# Antibody Fv substitutions against a PadR family regulator

The target was a PadR family transcriptional regulator from Mogibacterium.

Target sequence: MKNDKLSGNTEMLVLNLLNEKDMYGYEIIATLRQRSENVFDLKTGTLYPLLHQLEKKKYLKAYEQEVGGKRRKYYSITALGRAFVKEKELQWKVYMKAVNQVIDGK

Starting Fv, with heavy (HC) and light (LC) chains each numbered sequentially: VH: QVQLVQSGAEVKKPGSSVKVSCKTSGGTDTEYEINWVRQAPGQGPEWMGRVDPNDGDTNYAQKFQGRITITADKSTSTAYMELSSLTSEDTAIYYCAREDLGWGWGILDYWGQGTLVTVSS VL: QSVLTQPPSASGTPGQRVTISCSGSSSNIGDYYVNWYQHLPGTAPKLLMSSDDKRPSGVPARFSGSKSGTSASLAISGLRSEDEADYYCASIDDDDVGLVFGGGTKLTVL

Folding the sequences together gives this model.
């Protein structure tokens, strides 16, 4: 079951995928869906505004590259984006620990 | 070469529905969406909505919510747009257009030839 | 009313340079790329310019695009009679995550 805290960290998940390699928008959707076993099923109407906002925040940059005779727009995480991901993952780990302490009781 | 071929012109009465087809051929890509745009006489183009043929996900312009249904049949590479409760203000040329998801958002790289829908009593 | 504003007409003589403007807002052109479409009567519309200033394969070099702030411009140099067409700008708008278009500019080659 998703919670609001996890849904609010979609930026972290998308940027984390881009840490592995540069991807174009639909590739991000497909990779996130596969990696999460369909738990995270972003639609184009959600992903592309998010990518635009991340580009404006300078967490990623876009470039065009021709692959197989077809031009594609790839996204590449920046140094600022990598720093953001590290900070968000730390915050997530702290949050997970706190939640687990409550669930485990005592 | 990618080509979008639409169904033929239609004459409809007010209150009825119309369903326009759009067949994509000549390409091997599965990473595109089909958009529908109409243009009424003396007016600029108006975006109506889109569909992802891979999973049927849709987005509709607010103006058409409740009257429009866009579908896709991946096995025949054909998308459909159905508009209900027609009025004379729906008389327009209806276009389908391909959005290449590898390019990014909002680029319609190939268009169909257009389908004239005339609504008259 | 069209969300993006274009002059309804433009004209020029063969060999001239003509520009077509497209005016929007921060919710569209200010934040998103502008694309241009050419529509010759009796044919399907054609992608003419993408991503503000990128020319798709097969489009002559005499077509160019630019953007500044919330306005965009399509320029046609060395005007030819076959350039007589309707020209539309388009962009994404923050509402409903959909496309918005200009009202179109009818270019006449005199």
């Amino acid at each position: 079951m998703k919670n609001d805290k996890l849904s609010g960290n979609t930026e972290m998940l998308v940027l984390n995928l881009l840490n592995e390699k540069d991807m174009y928008g639909y590739e991000i959707i497909a990779t996130l869906r596969q990696r999460s076993e369909n738990v995270f099923d972003l639609k184009t109407g959600t992903l592309y505004p998010l990518l635009h906002q991340l580009e404006k925040k300078k967490y990623l940059k876009a470039y065009e590259q021709e692959v197989g005779g077809k031009r594609r727009k790839y996204y590449s995480i920046t140094a600022l984006g990598r720093a953001f991901v590290k900070e968000k993952e730390l915050q997530w780990k702290v949050y997970m620990k706190a939640v687990n302490q409550v669930i485990d009781g005592k | 070469q990618v080509q979008l071929v639409q169904s033929g012109a239609e004459v409809k009465k007010p209150g009825s529905s119309v369903k326009v087809s759009c067949k994509t051929s000549g390409g091997t890509d599965t990473e595109y969406e089909i958009n529908w745009v109409r243009q009424a006489p003396g007016q600029g183009p108006e975006w109506m909505g889109r569909v992802d043929p891979n999973d049927g996900d849709t987005n509709y312009a607010q103006k058409f919510q409740g009257r429009i249904t866009i579908t896709a049949d991946k096995s025949t590479s054909t998308a459909y747009m159905e508009l209900s409760s027609l009025t004379s203000e729906d008389t327009a040329i209806y276009y389908c257009a391909r959005e290449d998801l590898g390019w990014g958002w909002g680029i319609l790289d190939y268009w169909g030839q257009g389908t004239l829908v005339t609504v008259s009593s | 009313q069209s969300v993006l504003t274009q002059p309804p007409s433009a004209s020029g003589t063969p060999g001239q340079r003509v520009t077509i403007s497209c005016s929007g807002s921060s919710s569209n052109i200010g934040d998103y790329y502008v694309n241009w479409y050419q529509h010759l009567p009796g044919t399907a519309p054609k992608l003419l310019m993408s991503s503000d200033d990128k020319r798709p394969s097969g489009v002559p070099a005499r077509f160019s695009g630019s953007k500044s702030g919330t306005s965009a411009s399509l320029a046609i140099s060395g005007l030819r009679s076959e350039d007589e067409a309707d020209y539309y700008c388009a962009s994404i708008d923050d509402d409903d995550v959909g496309l918005v278009f200009g009202g179109g500019t009818k270019l006449t080659v005199l």

All complexes were modeled, and the binding outcomes drawn from them are predictions rather than measurements.

## 1. HC W103→E

HC W103, in CDR-H3, rested against R71 on a target strand. With W103→E, the predicted hold on the target loosened, and the starting design remained the parent. The candidate could not be placed reliably. Glutamate complements arginine in charge, but probably could not replace the broad indole surface.

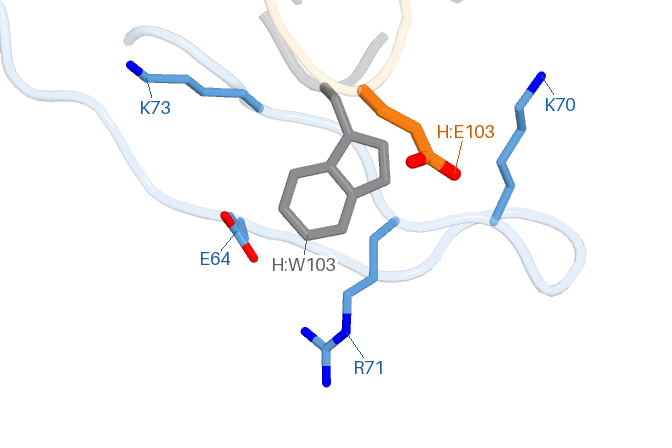
HC W103→E near target E64, K70, R71 and K73, with the old side chain gray, the new one orange and target residues blue. Throughout, dashed lines are the polar contacts of just the one model drawn; the discussion ignores those that don't recur across predictions.

## 2. LC D31→K

LC D31, in CDR-L1, formed a salt bridge with target K56 and a backbone hydrogen bond with target H52. In the models, D31→K appeared to compromise binding, and it was not kept. No dependable binding geometry emerged. A positive charge near K56 may have been unfavorable in this parent.

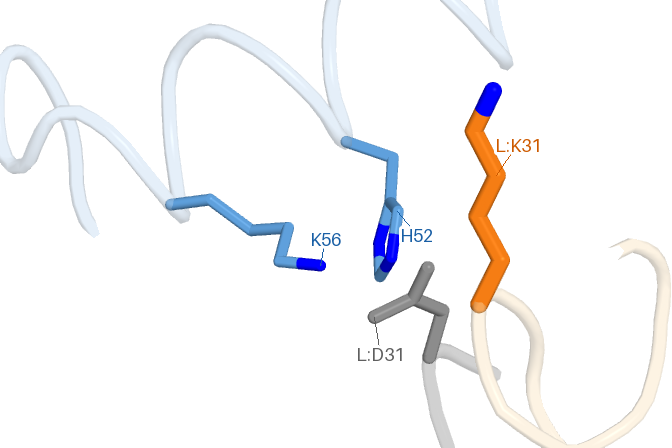
LC D31→K beside target H52 and K56.

## 3. HC E99→D

HC E99, in CDR-H3, had no persistent target contact. Predicted binding improved greatly with E99→D, and this candidate became the parent. The aspartate also made no steady contact, but HC D52 gained a hydrogen bond to target Y26, HC W103 met target R72, and HC W105 hydrogen-bonded to target T44 while leaving P49. Shortening the side chain without changing its charge may have let the loop settle into a better shape.

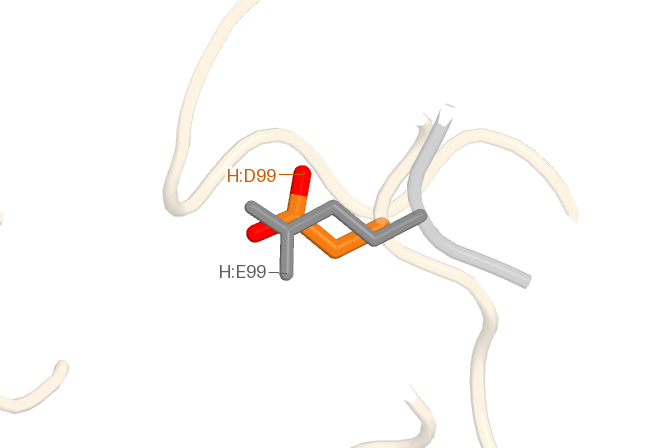
HC E99→D, with no target residue close enough to be drawn.

## 4. LC Y33→V

LC Y33, in CDR-L1, lay against H52 on a target helix. The Y33→V candidate was computed to bind about as well as the parent and was not adopted. Valine made no lasting contact. HC W105 lost its contacts with target T44 and LC V97 left target G45, while HC R50 gained a hydrogen bond to T44. The aromatic contact with H52 seemed dispensable.

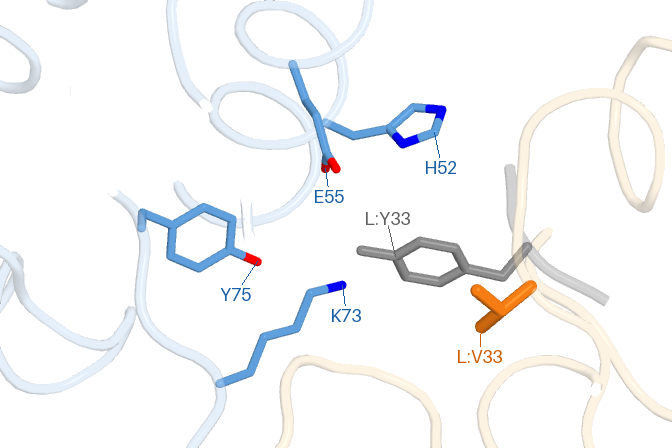
LC Y33→V near target H52, E55, K73 and Y75.

## 5. HC N54→D + LC D31→K

HC N54, in CDR-H2, hydrogen-bonded to target Y26, while LC D31 engaged target H52 and K56 as before. With both substitutions, the predicted hold tightened, and the pair was carried forward.

HC D54 kept the bond to Y26, and a carboxylate may accept the tyrosine hydroxyl's hydrogen more strongly than an amide. LC K31 lay against target Q53 and made backbone hydrogen bonds with Q53 and K56. HC D29 gained a backbone hydrogen bond with target K70, and LC V97 left target G45. Neither substitution could be credited individually: D31→K had fared worse alone, but in a parent lacking HC E99→D.

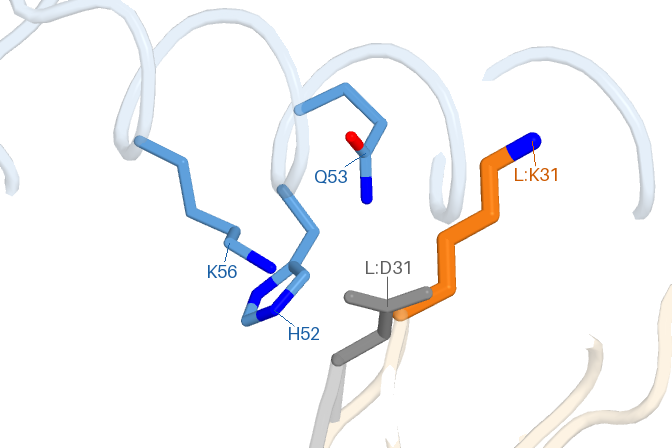
LC D31→K beside target H52, Q53 and K56.

## 6. LC V97→G

LC V97, in CDR-L3, had no steady target contact in this parent. V97→G appeared neutral for modeled binding and was not retained. Glycine likewise made no stable contact, and HC D29 lost its salt bridge with target K70. The valine side chain evidently contributed little.

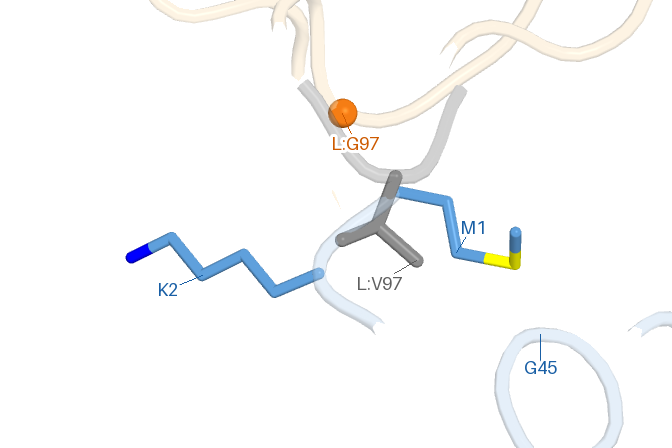
LC V97→G near target M1, K2 and G45.

## 7. LC D95→S

LC D95, also in CDR-L3, did not consistently touch the target. Predicted binding held level with D95→S, and the parent was kept. Serine also stayed clear of the target, suggesting that the negative charge had no important partner there.

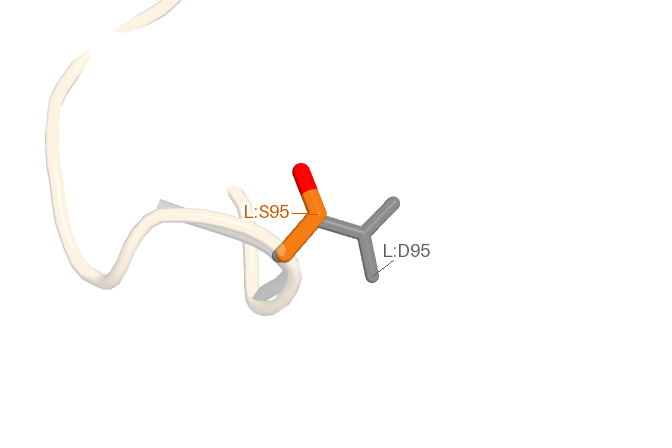
LC D95→S, with no target residue within drawing range.

## 8. HC G104→S

HC G104, between the CDR-H3 tryptophans, only grazed target Y48. The G104→S candidate was essentially indistinguishable from the parent in computed binding and did not replace it. Serine made the same marginal contact, so there seemed to be room for a small side chain but little to gain from it.

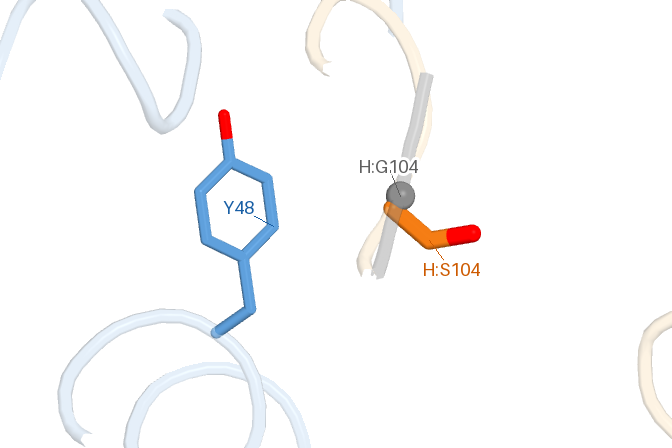
HC G104→S beside target Y48.

## 9. HC E31→F + HC W103→Y

HC E31, in CDR-H1, hydrogen-bonded to target Y24, lay against Y24 and Y26, and formed a salt bridge with R72. HC W103 contacted target E64, R71 and R72. With both substitutions, the predicted hold loosened sharply, and the pair was discarded.

F31 retained only the Y26 contact, while Y103 touched and hydrogen-bonded to E64 but left both arginines. LC Y33 gained a hydrogen bond to target E55, but LC K31 left target Q53 and HC D29 lost its backbone bond with target K70. Losing the polar partner of Y24 and R72, the indole against the arginines, or both could explain the decline.

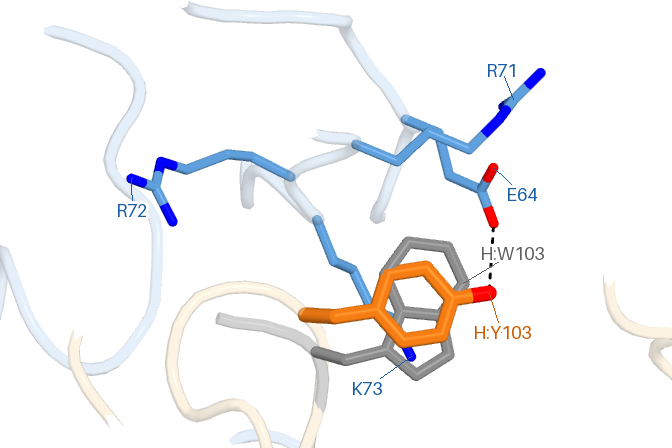
HC W103→Y near target E64, R71, R72 and K73.

## 10. HC W105→S

HC W105, in CDR-H3, covered T44, G45 and Y48 on a target helix and hydrogen-bonded to T44. In the models, W105→S appeared to compromise binding severely, and it was rejected. The complex could not be modeled with confidence. Serine can form hydrogen bonds, but was presumably far too small to cover this surface.

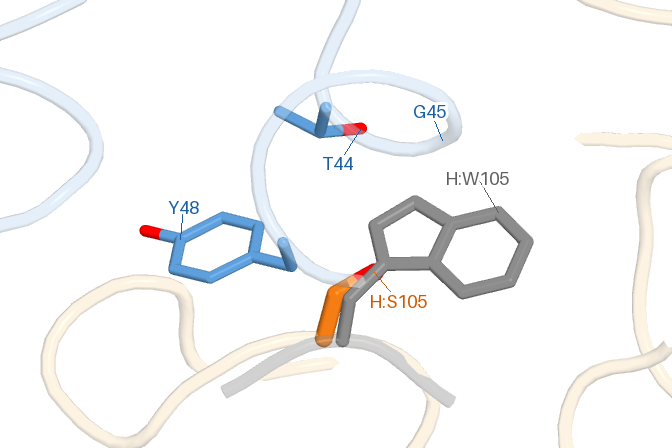
HC W105→S beside target T44, G45 and Y48.

## 11. HC P53→M

HC P53, in CDR-H2, made no sustained target contact. Predicted binding improved with P53→M, giving a new parent. Methionine made no steady contact either, but the flanking HC D52 and D54 now pressed against target Y26. HC D100 gained a salt bridge with target K70, while HC D29 lost its packing and backbone bond there and HC W103 left target E64. Releasing proline's backbone constraint may have helped CDR-H2 fit around Y26.

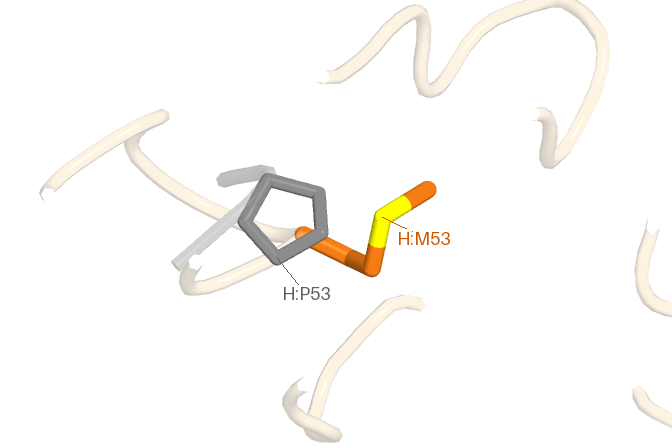
HC P53→M, with no target residue near enough to appear.

## 12. HC D100→W

HC D100, in CDR-H3, formed a salt bridge with target K70. The D100→W candidate was inferior to the parent in computed binding and was dropped. The new tryptophan lay against target R71 and R72, HC W103 lost R71, and HC W105 gained a hydrogen bond to target T44. Besides removing a charge pair, the bulky ring may have displaced W103, exchanging one contact for another.

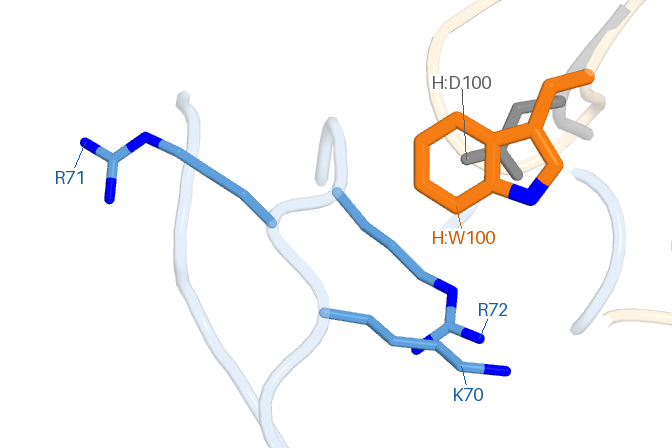
HC D100→W near target K70, R71 and R72.

## 13. HC D29→L

HC D29, in CDR-H1, also formed a salt bridge with target K70. With D29→L, the predicted hold was about unchanged, and the parent stood. Leucine only brushed target K70 and R72, and the HC D100 bridge to K70 disappeared too. These charge pairs therefore seemed to matter little, making bulk the likelier problem with D100→W.

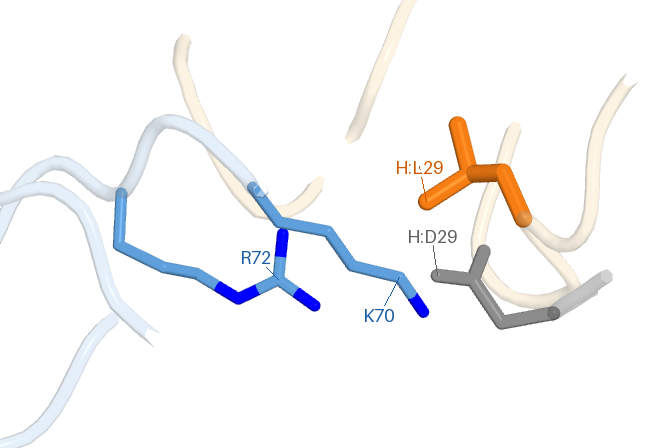
HC D29→L beside target K70 and R72.

## 14. HC W105→I

In this parent, HC W105 spanned target T44, G45, Y48 and P49. W105→I appeared to weaken modeled binding greatly and was not kept. Isoleucine reached T44 and Y48 but not G45 or P49, although HC W103 added contacts with target E64 and K73. Hydrophobicity alone seemed insufficient, as a branched side chain cannot reproduce a wide, flat ring.

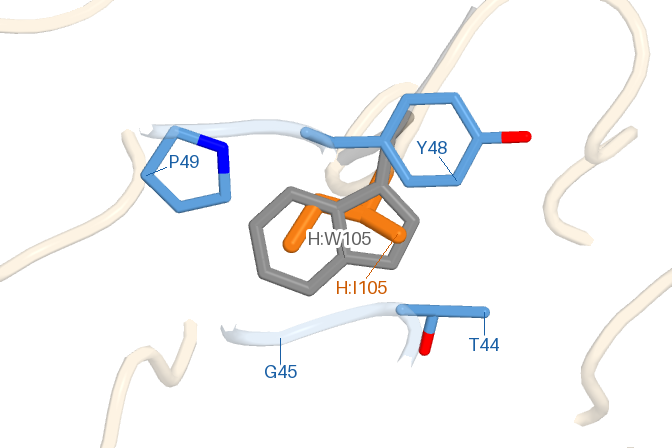
HC W105→I beside target T44, G45, Y48 and P49.

## 15. HC L101→Y

HC L101, in CDR-H3, nestled among target Y26, T44 and Y48 and made a backbone hydrogen bond with Y48. Predicted binding worsened greatly with L101→Y, and leucine was retained. The Fv adopted a different pose, with Y101 against target K56. The original site probably could not accommodate the longer, rigid tyrosine.

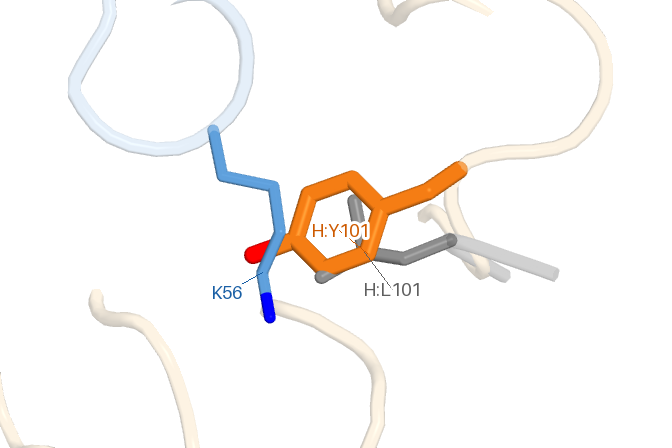
HC L101→Y with target K56, the old binder laid onto the new pose.

## 16. HC D57→W + HC W105→T

HC D57, in CDR-H2, rested against K43 in a target loop, and HC W105 covered target T44, G45, Y48 and P49. This candidate was far inferior to the parent in computed binding and was discarded. Its placement on the target was uncertain. Losing the indole could have sufficed, given the serine and isoleucine results, so the effect of D57→W remained unknown.

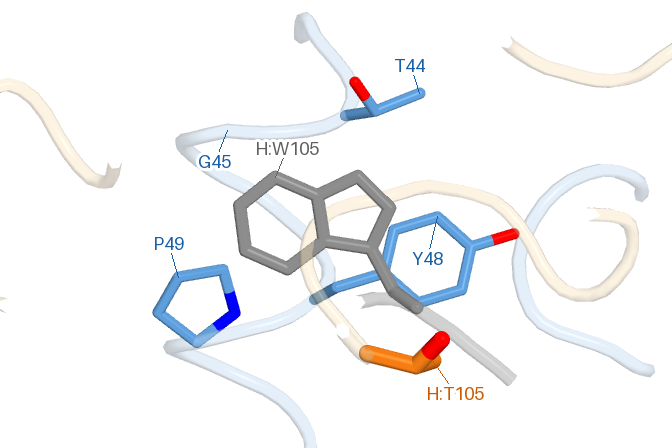
HC W105→T near target T44, G45, Y48 and P49, the variant laid onto the parent's pose.

## 17. LC V97→I

LC V97 touched target G45 in this parent. With V97→I, the predicted hold was essentially unchanged, and the substitution was not adopted. Isoleucine kept the G45 contact, and HC W103 gained one with target E64. As with glycine, side-chain size seemed unimportant here.

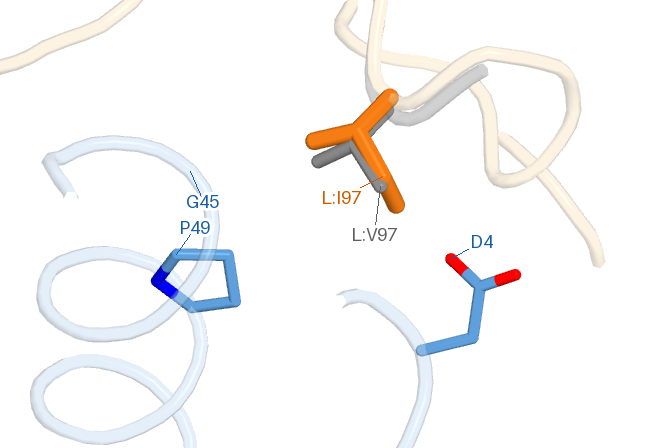
LC V97→I near target D4, G45 and P49.

## Final design

Candidate 11 was the best overall, carrying HC P53→M + HC N54→D + HC E99→D + LC D31→K. Its interface was modeled confidently, and it was predicted to bind far better than the starting design.

Final sequence: VH: QVQLVQSGAEVKKPGSSVKVSCKTSGGTDTEYEINWVRQAPGQGPEWMGRVDMDDGDTNYAQKFQGRITITADKSTSTAYMELSSLTSEDTAIYYCARDDLGWGWGILDYWGQGTLVTVSS VL: QSVLTQPPSASGTPGQRVTISCSGSSSNIGKYYVNWYQHLPGTAPKLLMSSDDKRPSGVPARFSGSKSGTSASLAISGLRSEDEADYYCASIDDDDVGLVFGGGTKLTVL

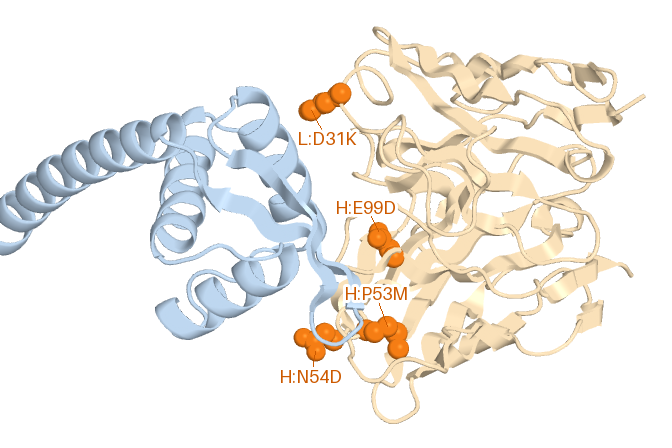
The final complex, with the target pale blue, the binder pale orange and side chains that differ from the start as orange spheres.

## What the predictions favor

The predictions favored an interface centered on CDR-H3. HC W105 supplied a broad aromatic face over target T44, G45, Y48 and P49, and HC L101 a compact aliphatic side chain among target Y26, T44 and Y48. Tryptophan was also preferred at HC 103 against target R71, beside a backbone hydrogen bond between HC G102 and target K73.

Around this core, the best model placed HC D52 and D54 as hydrogen-bond partners for target Y26, and HC E31 against target Y24 and R72, although their individual contributions were not isolated. Aspartate at HC 99 and methionine at HC 53 improved predicted binding without steady contacts of their own, probably through loop shape.

HC 29 and 104 and LC 33, 95 and 97 tolerated the substitutions tried without benefit, and lysine at LC 31 depended on context. The predictions argued against smaller side chains at HC 105, glutamate at HC 103, the pair HC E31→F + HC W103→Y, and bulky aromatics at HC 100 or 101.